# Mutations in a nanobody designed against an FCD domain-containing protein

The starting design was a 113-residue nanobody (VHH) set against a largely helical surface of an FCD domain-containing protein from unclassified Clostridioides. All structures and binding outcomes here came from computational prediction, and none was measured experimentally.

Target sequence: MFQIRSAIEEFCTFLITSQYKETRAVETISKLKYLLDKQKYILLGDKNLNSFAEYDTLFHTTIVSYAQNTEFDKMFNNYMYRIKKISSRFLVT

Starting binder: EVQLVESGGGVVQPGGSLRLSCVASRIDTILFDMAWYRQTPGNQRDWLATIEILGSTNYADSVKGRFTVSRDNAKNTVYLQMNSLRPEDTALYYCRDELLGYWGQGTLVTVSS

In silico complex, binder last:
């Protein structure tokens, strides 16, 4: 599962960077920067782990969604669902 | 390109209610921080309310307690529920994508007795 996730994200990252002048890629990069800024703000402030994890999920989902491939989305969503379930139990503090 | 389409405007009496909708279109668009603004003739657009990606909301003092912003991500739609409307709420209402700066065309709200 991690190897498949890593391969999908690497491919999608390559697409974004190779198409960086395209309007859709520019918008995707802007969203990724925004999500990172939200995470930085959390780390400097209240350190809310749930919000941090939600922005992290959105970051990786945004990368994978760039390929517009429903099979990538399905595989990634199943992985993120499992991680979210485990993290929710772990982050009960 | 992202397109935002507002609807739900109309004529209401003072004290009435309206619900505005803003539908975002484009297959790869996920709603960002979204906001509502309004504009009267000869004036700049005034910020009213924002809903952030994770659901936090903020309101201008002039509408706090009367207006509620919400969204339905499955429909790529943002709503503005407007209650206790006053004549000074008469304006052209716009939604805006606060990250990328796209605007809708506006929907007219007229509050008159």
């Amino acid at each position: 599962m991690f190897q498949i996730r890593s391969a999908i994200e690497e491919f999608c990252t390559f697409l974004i960077t190779s198409q960086y002048k395209e309007t859709r890629a520019v918008e995707t990069i802007s969203k990724l920067k925004y999500l990172l800024d939200k995470q930085k703000y959390i780390l400097l402030g209240d350190k809310n782990l749930n919000s941090f994890a939600e922005y992290d999920t959105l970051f990786h989902t945004t990368i994978v969604s760039y390929a517009q491939n429903t099979e990538f989305d399905k595989m990634f969503n199943n992985y993120m669902y499992r991680i979210k379930k485990i993290s929710s139990r772990f982050l009960v503090t | 390109e992202v397109q935002l389409v507002e609807s739900g405007g109309g004529v209401v009496q003072p004290g009435g209610s309206l619900r505005l909708s803003c539908v975002a279109s484009r297959i790869d668009t996920i709603l960002f921080d979204m906001a509502w603004y309004r504009q009267t003739p000869g004036n700049q657009r005034d910020w009213l309310a924002t809903i952030e990606i994770l659901g936090s909301t903020n309101y201008a003092d002039s509408v706090k307690g009367r207006f509620t912003v919400s969204r339905d991500n499955a429909k790529n739609t943002v709503y503005l529920q407007m209650n206790s409307l006053r004549p000074e709420d008469t304006a052209l209402y716009y939604c805006r994508d606060e990250l990328l700066g796209y605007w809708g065309q506006g929907t007219l709200v007229t509050v008159s007795s």

Residues are numbered sequentially along each chain, not by an antibody scheme. In the binder's CDR1, Arg26 and Asp28 formed salt bridges with target Glu27 and Arg24, respectively, while Phe32 lay against target Lys31 and Asp33 hydrogen-bonded to target Tyr34. In CDR2, Glu52 paired with target Lys38, Ile53 rested on target Tyr34, and Leu54 covered target Ser51, Glu54 and Tyr55. In CDR3, Leu99 met target Lys31 and Tyr34, while Leu100 and Tyr102 engaged target Glu27.

Each variant was made from, and compared with, the best design so far, called the incumbent.

## F32W

Binder Phe32 in CDR1 lay against target Lys31. Where F32W was made, predicted affinity climbed, and the variant became the incumbent. The binder shifted, and Trp32 reached target Tyr34, Leu35 and Met80 as well as Lys31. The larger ring probably helped by covering more nonpolar surface.

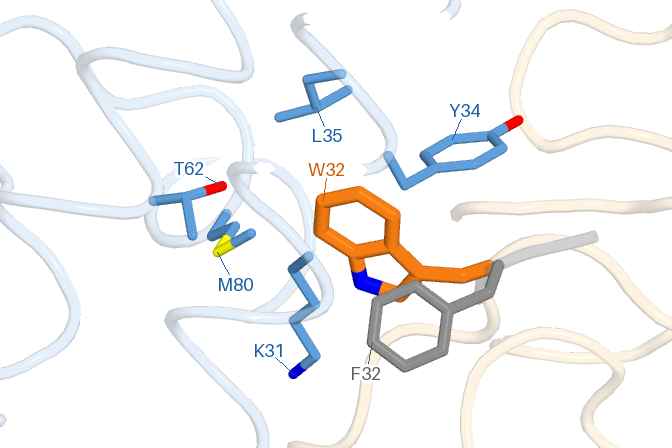
F32W beside target Lys31, Tyr34, Leu35, Thr62 and Met80, with the old binder overlaid on the new pose (old side chain gray, new orange, target residues blue). Here and below, any dashes link polar atoms that lie close in one sampled model; the text follows the consensus of the predictions, so the two can differ.

## D28S, T29Y, L99V and Y102G

In CDR1, Asp28 now only grazed target Lys84, and Thr29 had no lasting contact. In CDR3, Leu99 touched target Lys31 and Tyr34, and Tyr102 hydrogen-bonded to target Glu27. Once these mutations were in the sequence, predicted affinity was higher, and all four were carried forward.

In the shifted pose, Tyr29 lay on target Glu27 and Lys31, Val99 added target Ser30, and Ser28 and Gly102 had no steady partners. Binder Arg26 regained its salt bridge, and the Ile30 backbone hydrogen-bonded to target Lys31. A better-seated CDR1 may explain the gain, but no single mutation could be credited.

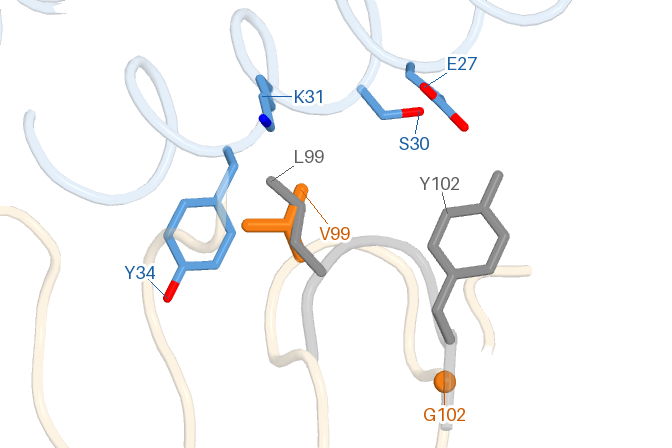
L99V and Y102G with target Glu27, Ser30, Lys31 and Tyr34.

## D33W

Asp33 in CDR1 packed against and hydrogen-bonded to target Tyr34, and formed a salt bridge with target Lys38. Predicted affinity after D33W was sharply reduced, and the incumbent stayed. No reliable pose emerged. A bulky, uncharged indole presumably could not replace a small carboxylate suited to both polar partners.

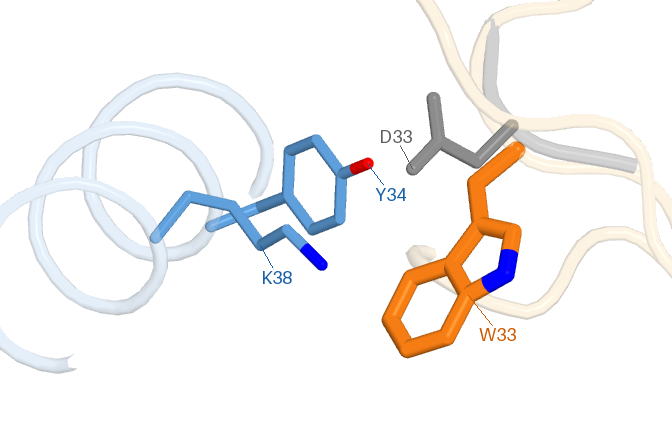
D33W with target Tyr34 and Lys38.

## Y29E

Tyr29 in CDR1 rested on target Glu27 and Lys31. Where Y29E was made, modelled affinity fell steeply, and the mutation was dropped. Glu29 found no stable partner, the binder moved, and the Arg26 salt bridge and Ile30 backbone hydrogen bond disappeared. Repulsion from target Glu27 was a plausible cause.

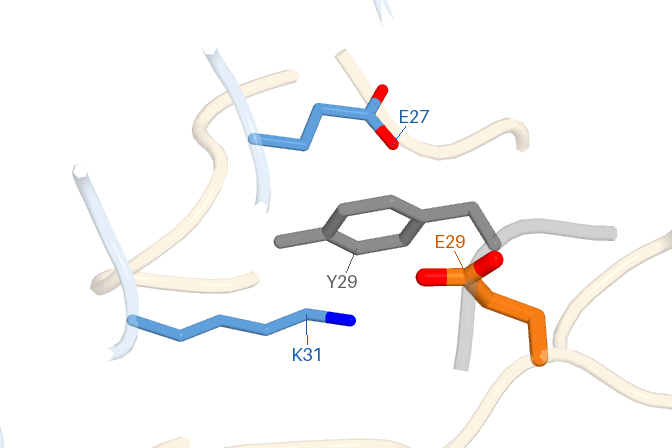
Y29E with target Glu27 and Lys31.

## I30V and W32F

In CDR1, Ile30 touched target Met80 and bonded through its backbone to target Lys31, while Trp32 contacted target Lys31, Leu35, Leu58 and Thr62. Once both mutations were present, predicted affinity was lower, and neither was kept. The pose shifted. Val30 retained the hydrogen bond but lost target Met80, and Phe32 lost target Leu58 and Thr62, so thinner packing may have been responsible.

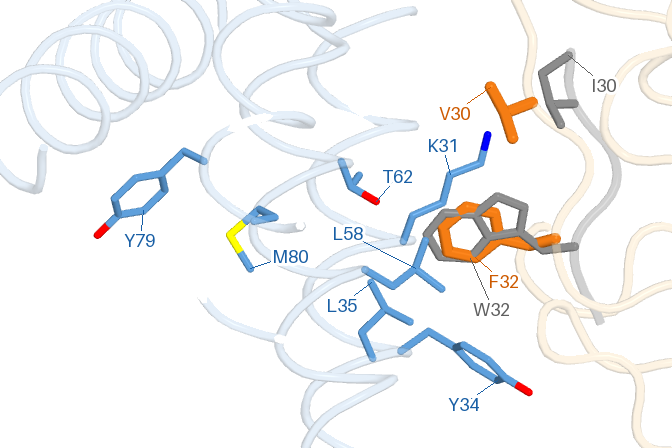
W32F and I30V with target Lys31, Tyr34, Leu35, Leu58, Thr62, Tyr79 and Met80.

## W32L and I53F

Trp32 in CDR1 lay among target Lys31, Leu35, Leu58 and Thr62, and Ile53 in CDR2 touched target Leu58 and Tyr79. Predicted affinity after W32L and I53F improved, making this variant the incumbent.

Both new side chains met target Leu58, and Leu32 kept target Lys31. As the binder resettled, Tyr29 lost its packing, but Arg26, Ile27 and Ser28 came against target Arg24, Gln68 and Ser65, respectively. The benefit probably lay in this repositioning of CDR1, since the mutated positions themselves touched less than before.

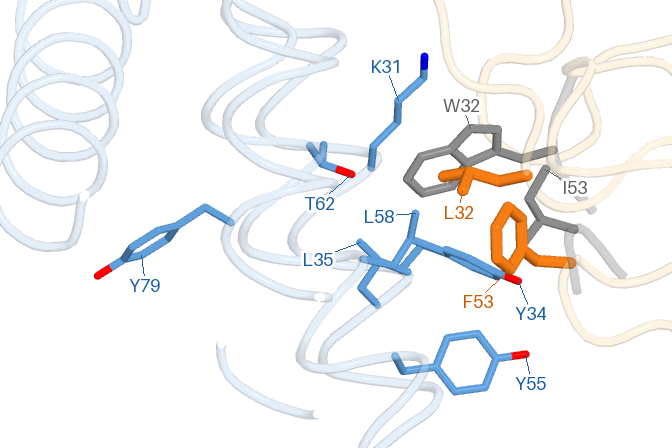
W32L and I53F with target Lys31, Tyr34, Leu35, Tyr55, Leu58, Thr62 and Tyr79.

## R26Q, Y29F, L54A and L100A

In CDR1, Arg26 lay on target Arg24 and paired with target Glu27, while Tyr29 brushed target Lys31. Leu54 in CDR2 covered target Ser51, Glu54 and Tyr55, and Leu100 in CDR3 met target Glu27 and Lys31. Where these mutations were made, predicted affinity plunged, and the incumbent remained. The binder could not be placed with confidence, perhaps because removing a charge and two leucine side chains weakened all three loops at once.

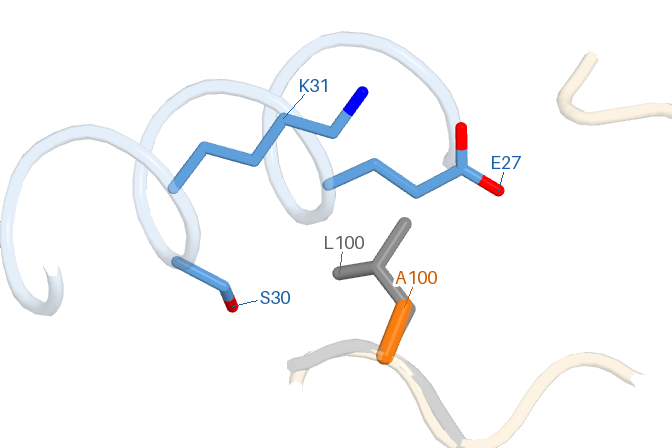
L100A with target Glu27, Ser30 and Lys31, the variant overlaid on the earlier design's pose.

## R26N and I30V

Arg26 held the salt bridge to target Glu27. Ile30, also in CDR1, now packed against target Thr61, Thr62 and Ser65, besides bonding to target Lys31. Once R26N and I30V were introduced, expected affinity was much lower, and both were discarded. Asn26 had no steady partner, Val30 made only glancing contact, and binder Ile27 and Ser28 lost their hold. The shorter side chains apparently left this stretch of CDR1 unsupported.

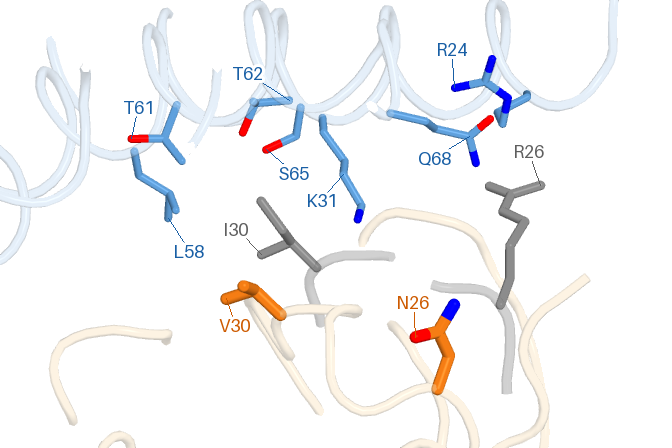
I30V and R26N with target Arg24, Lys31, Leu58, Thr61, Thr62, Ser65 and Gln68.

## I27V, S28G, Y29T and L54F

In CDR1, Ile27 touched target Gln68, Ser28 met target Ser65 and Gln68 and hydrogen-bonded to target Asp73, and Tyr29 skimmed target Lys31. Leu54 in CDR2 covered target Ser51, Glu54 and Tyr55. Predicted affinity after these mutations was reduced, and none was retained. Val27 and Thr29 made marginal contact and Gly28 nothing lasting, while Phe54 exchanged target Ser51 for Leu58. Losses in CDR1 may have outweighed new contacts elsewhere, including a hydrogen bond from binder Glu52 to target Tyr55.

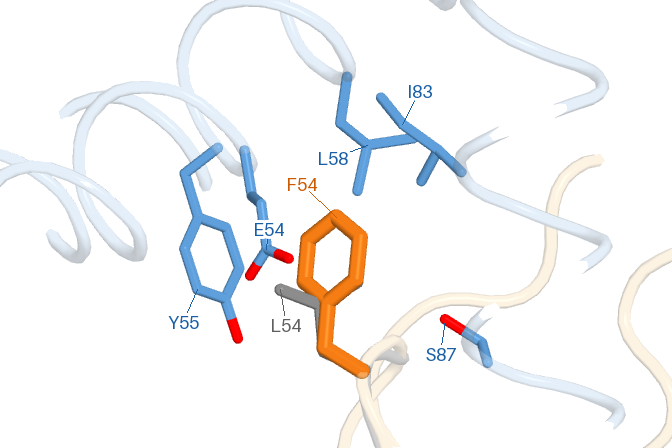
L54F with target Glu54, Tyr55, Leu58, Ile83 and Ser87, the old binder overlaid on the new pose.

## S28Y, Y29N, I30V and L32I

These CDR1 positions contacted target Ser65, Gln68 and Asp73 (from Ser28), Lys31 (weakly, from Tyr29), Lys31, Thr61, Thr62 and Ser65 (from Ile30), and Lys31 and Leu58 (from Leu32). Where the mutations were made, predicted affinity was roughly preserved, and the incumbent stood.

Tyr28 hydrogen-bonded to target Glu27 and Asn29 to target Lys31. Val30 kept its backbone bond, Ile32 added target Tyr34 and Leu35, and binder Asp97 paired with target Lys31. These gains seemingly offset the losses, which included the Arg26 salt bridge.

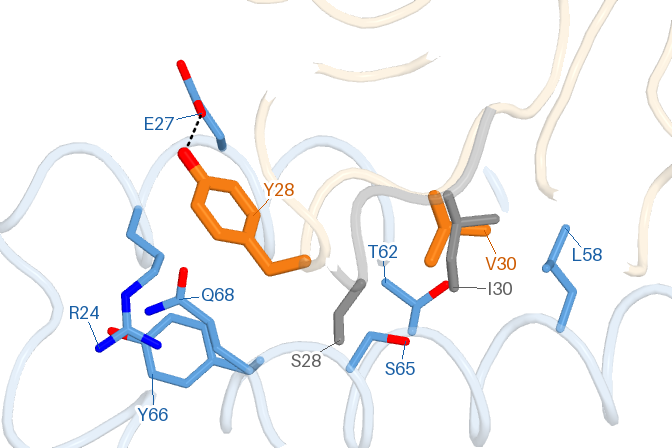
S28Y and I30V with target Arg24, Glu27, Leu58, Thr62, Ser65, Tyr66 and Gln68.

## R26V, Y29E, I30V and L32F

Within CDR1, Arg26 engaged target Arg24 and Glu27, Tyr29 grazed target Lys31, Ile30 held target Lys31, Thr61, Thr62 and Ser65, and Leu32 met target Lys31 and Leu58. Once these mutations were in place, predicted affinity was far lower, and the variant was set aside. Phe32 broadened its packing in a shifted pose, but the salt bridge, the backbone hydrogen bond and the Ile27 and Ser28 contacts vanished. Trading a positive charge for a negative one in the loop facing target Glu27 probably contributed.

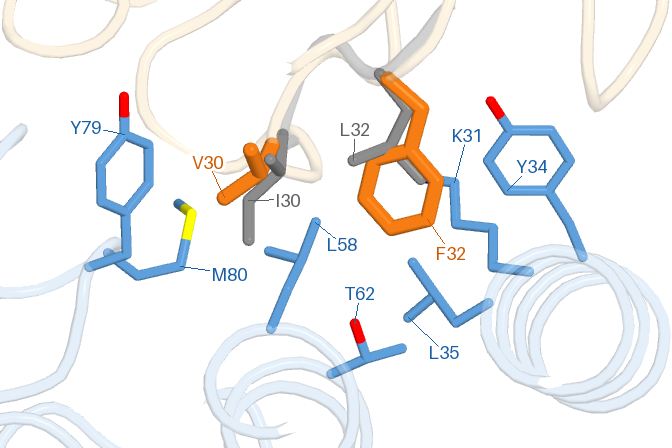
L32F and I30V with target Lys31, Tyr34, Leu35, Leu58, Thr62, Tyr79 and Met80, the old binder overlaid on the new pose.

## I30V, L32F, L54G and V99F

Ile30 and Leu32 in CDR1 both engaged target Lys31 and the helix bearing target Leu58 and Thr62. Leu54 in CDR2 lay further along that helix, and Val99 in CDR3 touched target Lys31 and Tyr34. Predicted affinity after these mutations was greatly reduced, leaving the incumbent in place. With no dependable pose, lost packing at position 54 and crowding by the new rings were only conjectures.

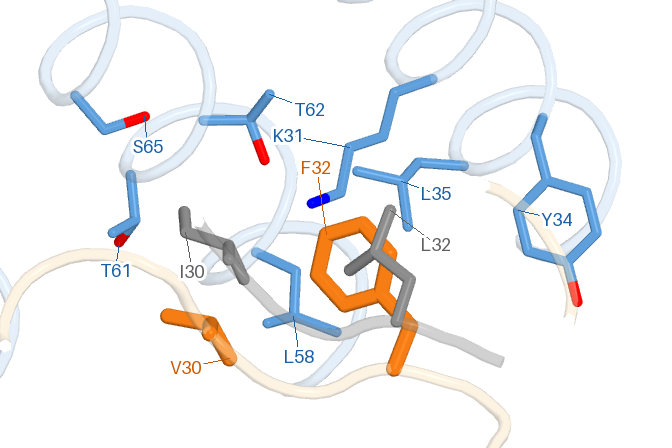
I30V and L32F with target Lys31, Tyr34, Leu35, Leu58, Thr61, Thr62 and Ser65.

## L32M

Leu32 in CDR1 sat against target Lys31 and Leu58. Where L32M was made, computed affinity slipped, and leucine was retained. Met32 added target Leu35, yet binder Arg26 lost its salt bridge, Ile27 left target Gln68, and Ser28 left target Ser65. The longer, unbranched side chain may have nudged the rest of the loop out of position.

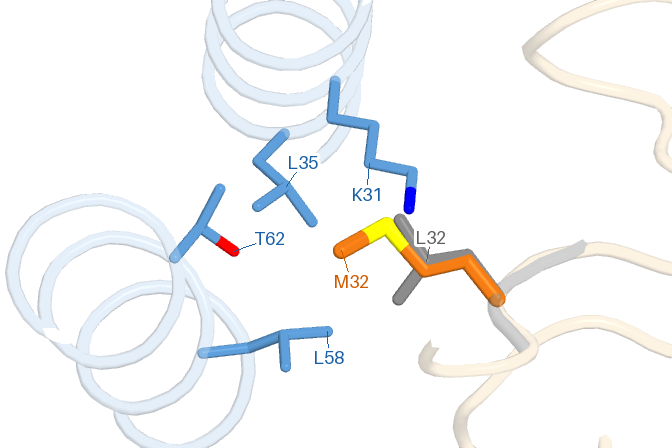
L32M with target Lys31, Leu35, Leu58 and Thr62, the old binder overlaid on the new pose.

## I27T and L32G

In CDR1, Ile27 rested on target Gln68, and Leu32 on target Lys31 and Leu58. Once I27T and L32G were present, predicted affinity was much lower, and neither was adopted. No credible pose was found. Both mutations removed nonpolar surface, and glycine may also have loosened the loop.

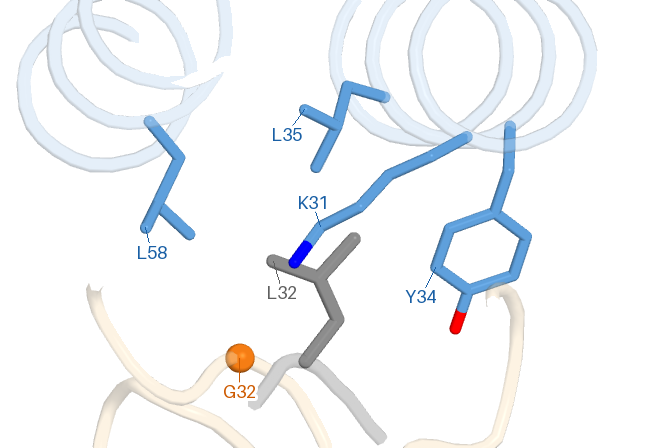
L32G with target Lys31, Tyr34, Leu35 and Leu58.

## I27A

Ile27 in CDR1 packed against Gln68 in a target loop. Predicted affinity after I27A was strongly reduced, so isoleucine stayed. Ala27 made no lasting contact, binder Ser28 lost target Ser65 and Asp73, and binder Ile30 also left Ser65. Binder Arg26 sat close to the like-charged target Arg24. This single mutation suggested that the bulk of Ile27 braced its neighbours.

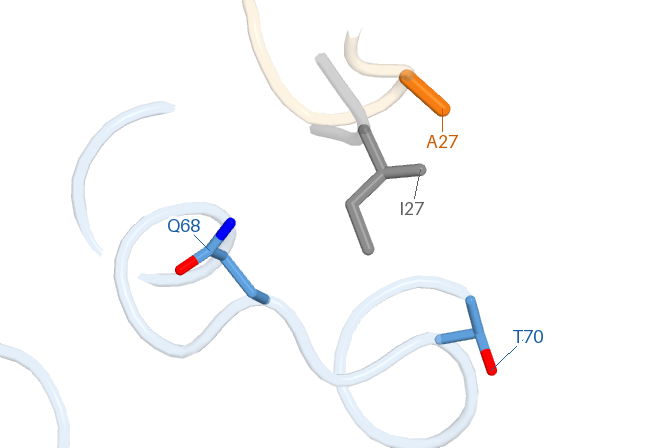
I27A with target Gln68 and Thr70.

## S28T, L32F, F53T and L100A

In CDR1, Ser28 contacted target Ser65, Gln68 and Asp73, and Leu32 met target Lys31 and Leu58. Phe53 in CDR2 also touched target Leu58, and Leu100 in CDR3 lay on target Glu27 and Lys31. Where these mutations were made, predicted affinity declined, and the incumbent was unchanged.

Thr28 hydrogen-bonded to the backbone of target Ser65. However, Phe32 left target Leu58 for Tyr34 and Leu35, Thr53 scarcely reached the target, Ala100 lost target Lys31, and binder Glu52 lost its salt bridge. Poorer coverage of target Leu58 was one possible cause.

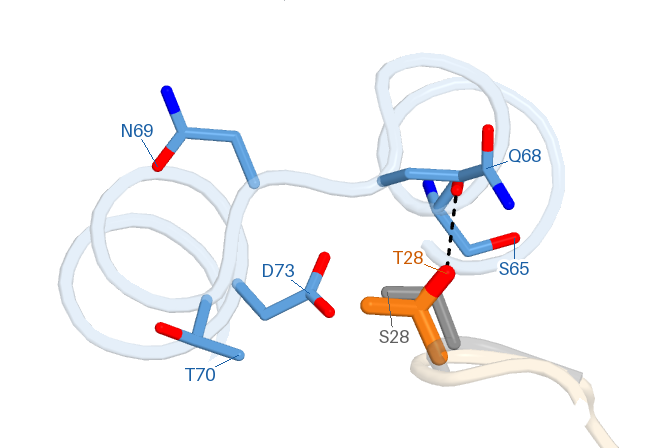
S28T with target Ser65, Gln68, Asn69, Thr70 and Asp73.

## Y29W and L54F

Tyr29 in CDR1 only brushed target Lys31, while Leu54 in CDR2 covered target Ser51, Glu54 and Tyr55. Once Y29W and L54F were in the sequence, modelled affinity was lower, and both were dropped. Trp29 packed on target Glu27 and Lys31, and Phe54 traded target Ser51 for Leu58 and Ile83. The binder shifted, however, and Ile27 and Ser28 lost contacts with target Gln68, Ser65 and Asp73. The larger rings may have gained local packing at the expense of that end of CDR1.

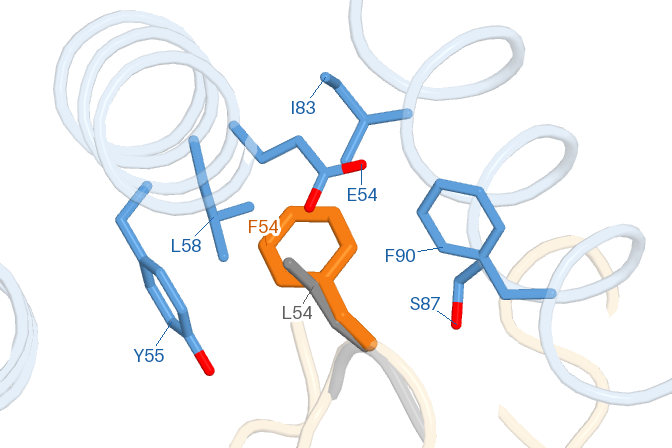
L54F with target Glu54, Tyr55, Leu58, Ile83, Ser87 and Phe90, the old binder overlaid on the new pose.

## The final design

The best design was the variant produced by W32L and I53F, which differed from the start by D28S, T29Y, F32L, I53F, L99V and Y102G. It was predicted to bind far better than the starting design, although confidence in its modelled interface was only moderate.

Final binder: EVQLVESGGGVVQPGGSLRLSCVASRISYILLDMAWYRQTPGNQRDWLATIEFLGSTNYADSVKGRFTVSRDNAKNTVYLQMNSLRPEDTALYYCRDEVLGGWGQGTLVTVSS

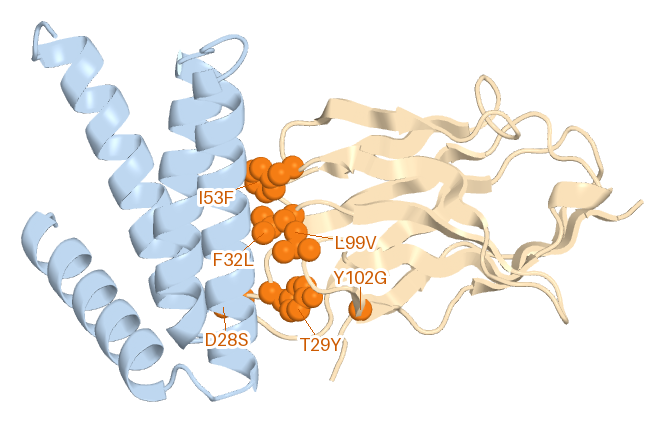
The final complex, with the target pale blue, the binder pale orange, and side chains differing from the start as orange spheres.

## What the predictions favored against this target

The predictions favored a CDR1 that stayed seated from target Glu27 and Lys31 across to Ser65, Gln68 and Asp73. Single mutations supported a bulky aliphatic residue at binder position 27, leucine over methionine at 32, and aspartate over tryptophan at 33, facing target Tyr34. Combined mutations pointed less firmly to Arg26 opposite target Glu27, a small hydroxyl-bearing residue at 28 near target Asp73, and Ile30 against target Thr61, Thr62 and Ser65. One variant matched the incumbent through alternative contacts, so these were not absolute requirements.

Beyond CDR1, the favored design paired Glu52 with target Lys38 and used nonpolar side chains: Phe53 on target Leu58, Leu54 on target Ser51, Glu54 and Tyr55, and Val99 and Leu100 around target Lys31.

The predictions disfavored glutamate at binder position 29 and truncation of Ile27, and every variant that replaced Arg26 or Leu54 fared worse, though always alongside other mutations. They also argued against adding local packing at the cost of dislodging CDR1.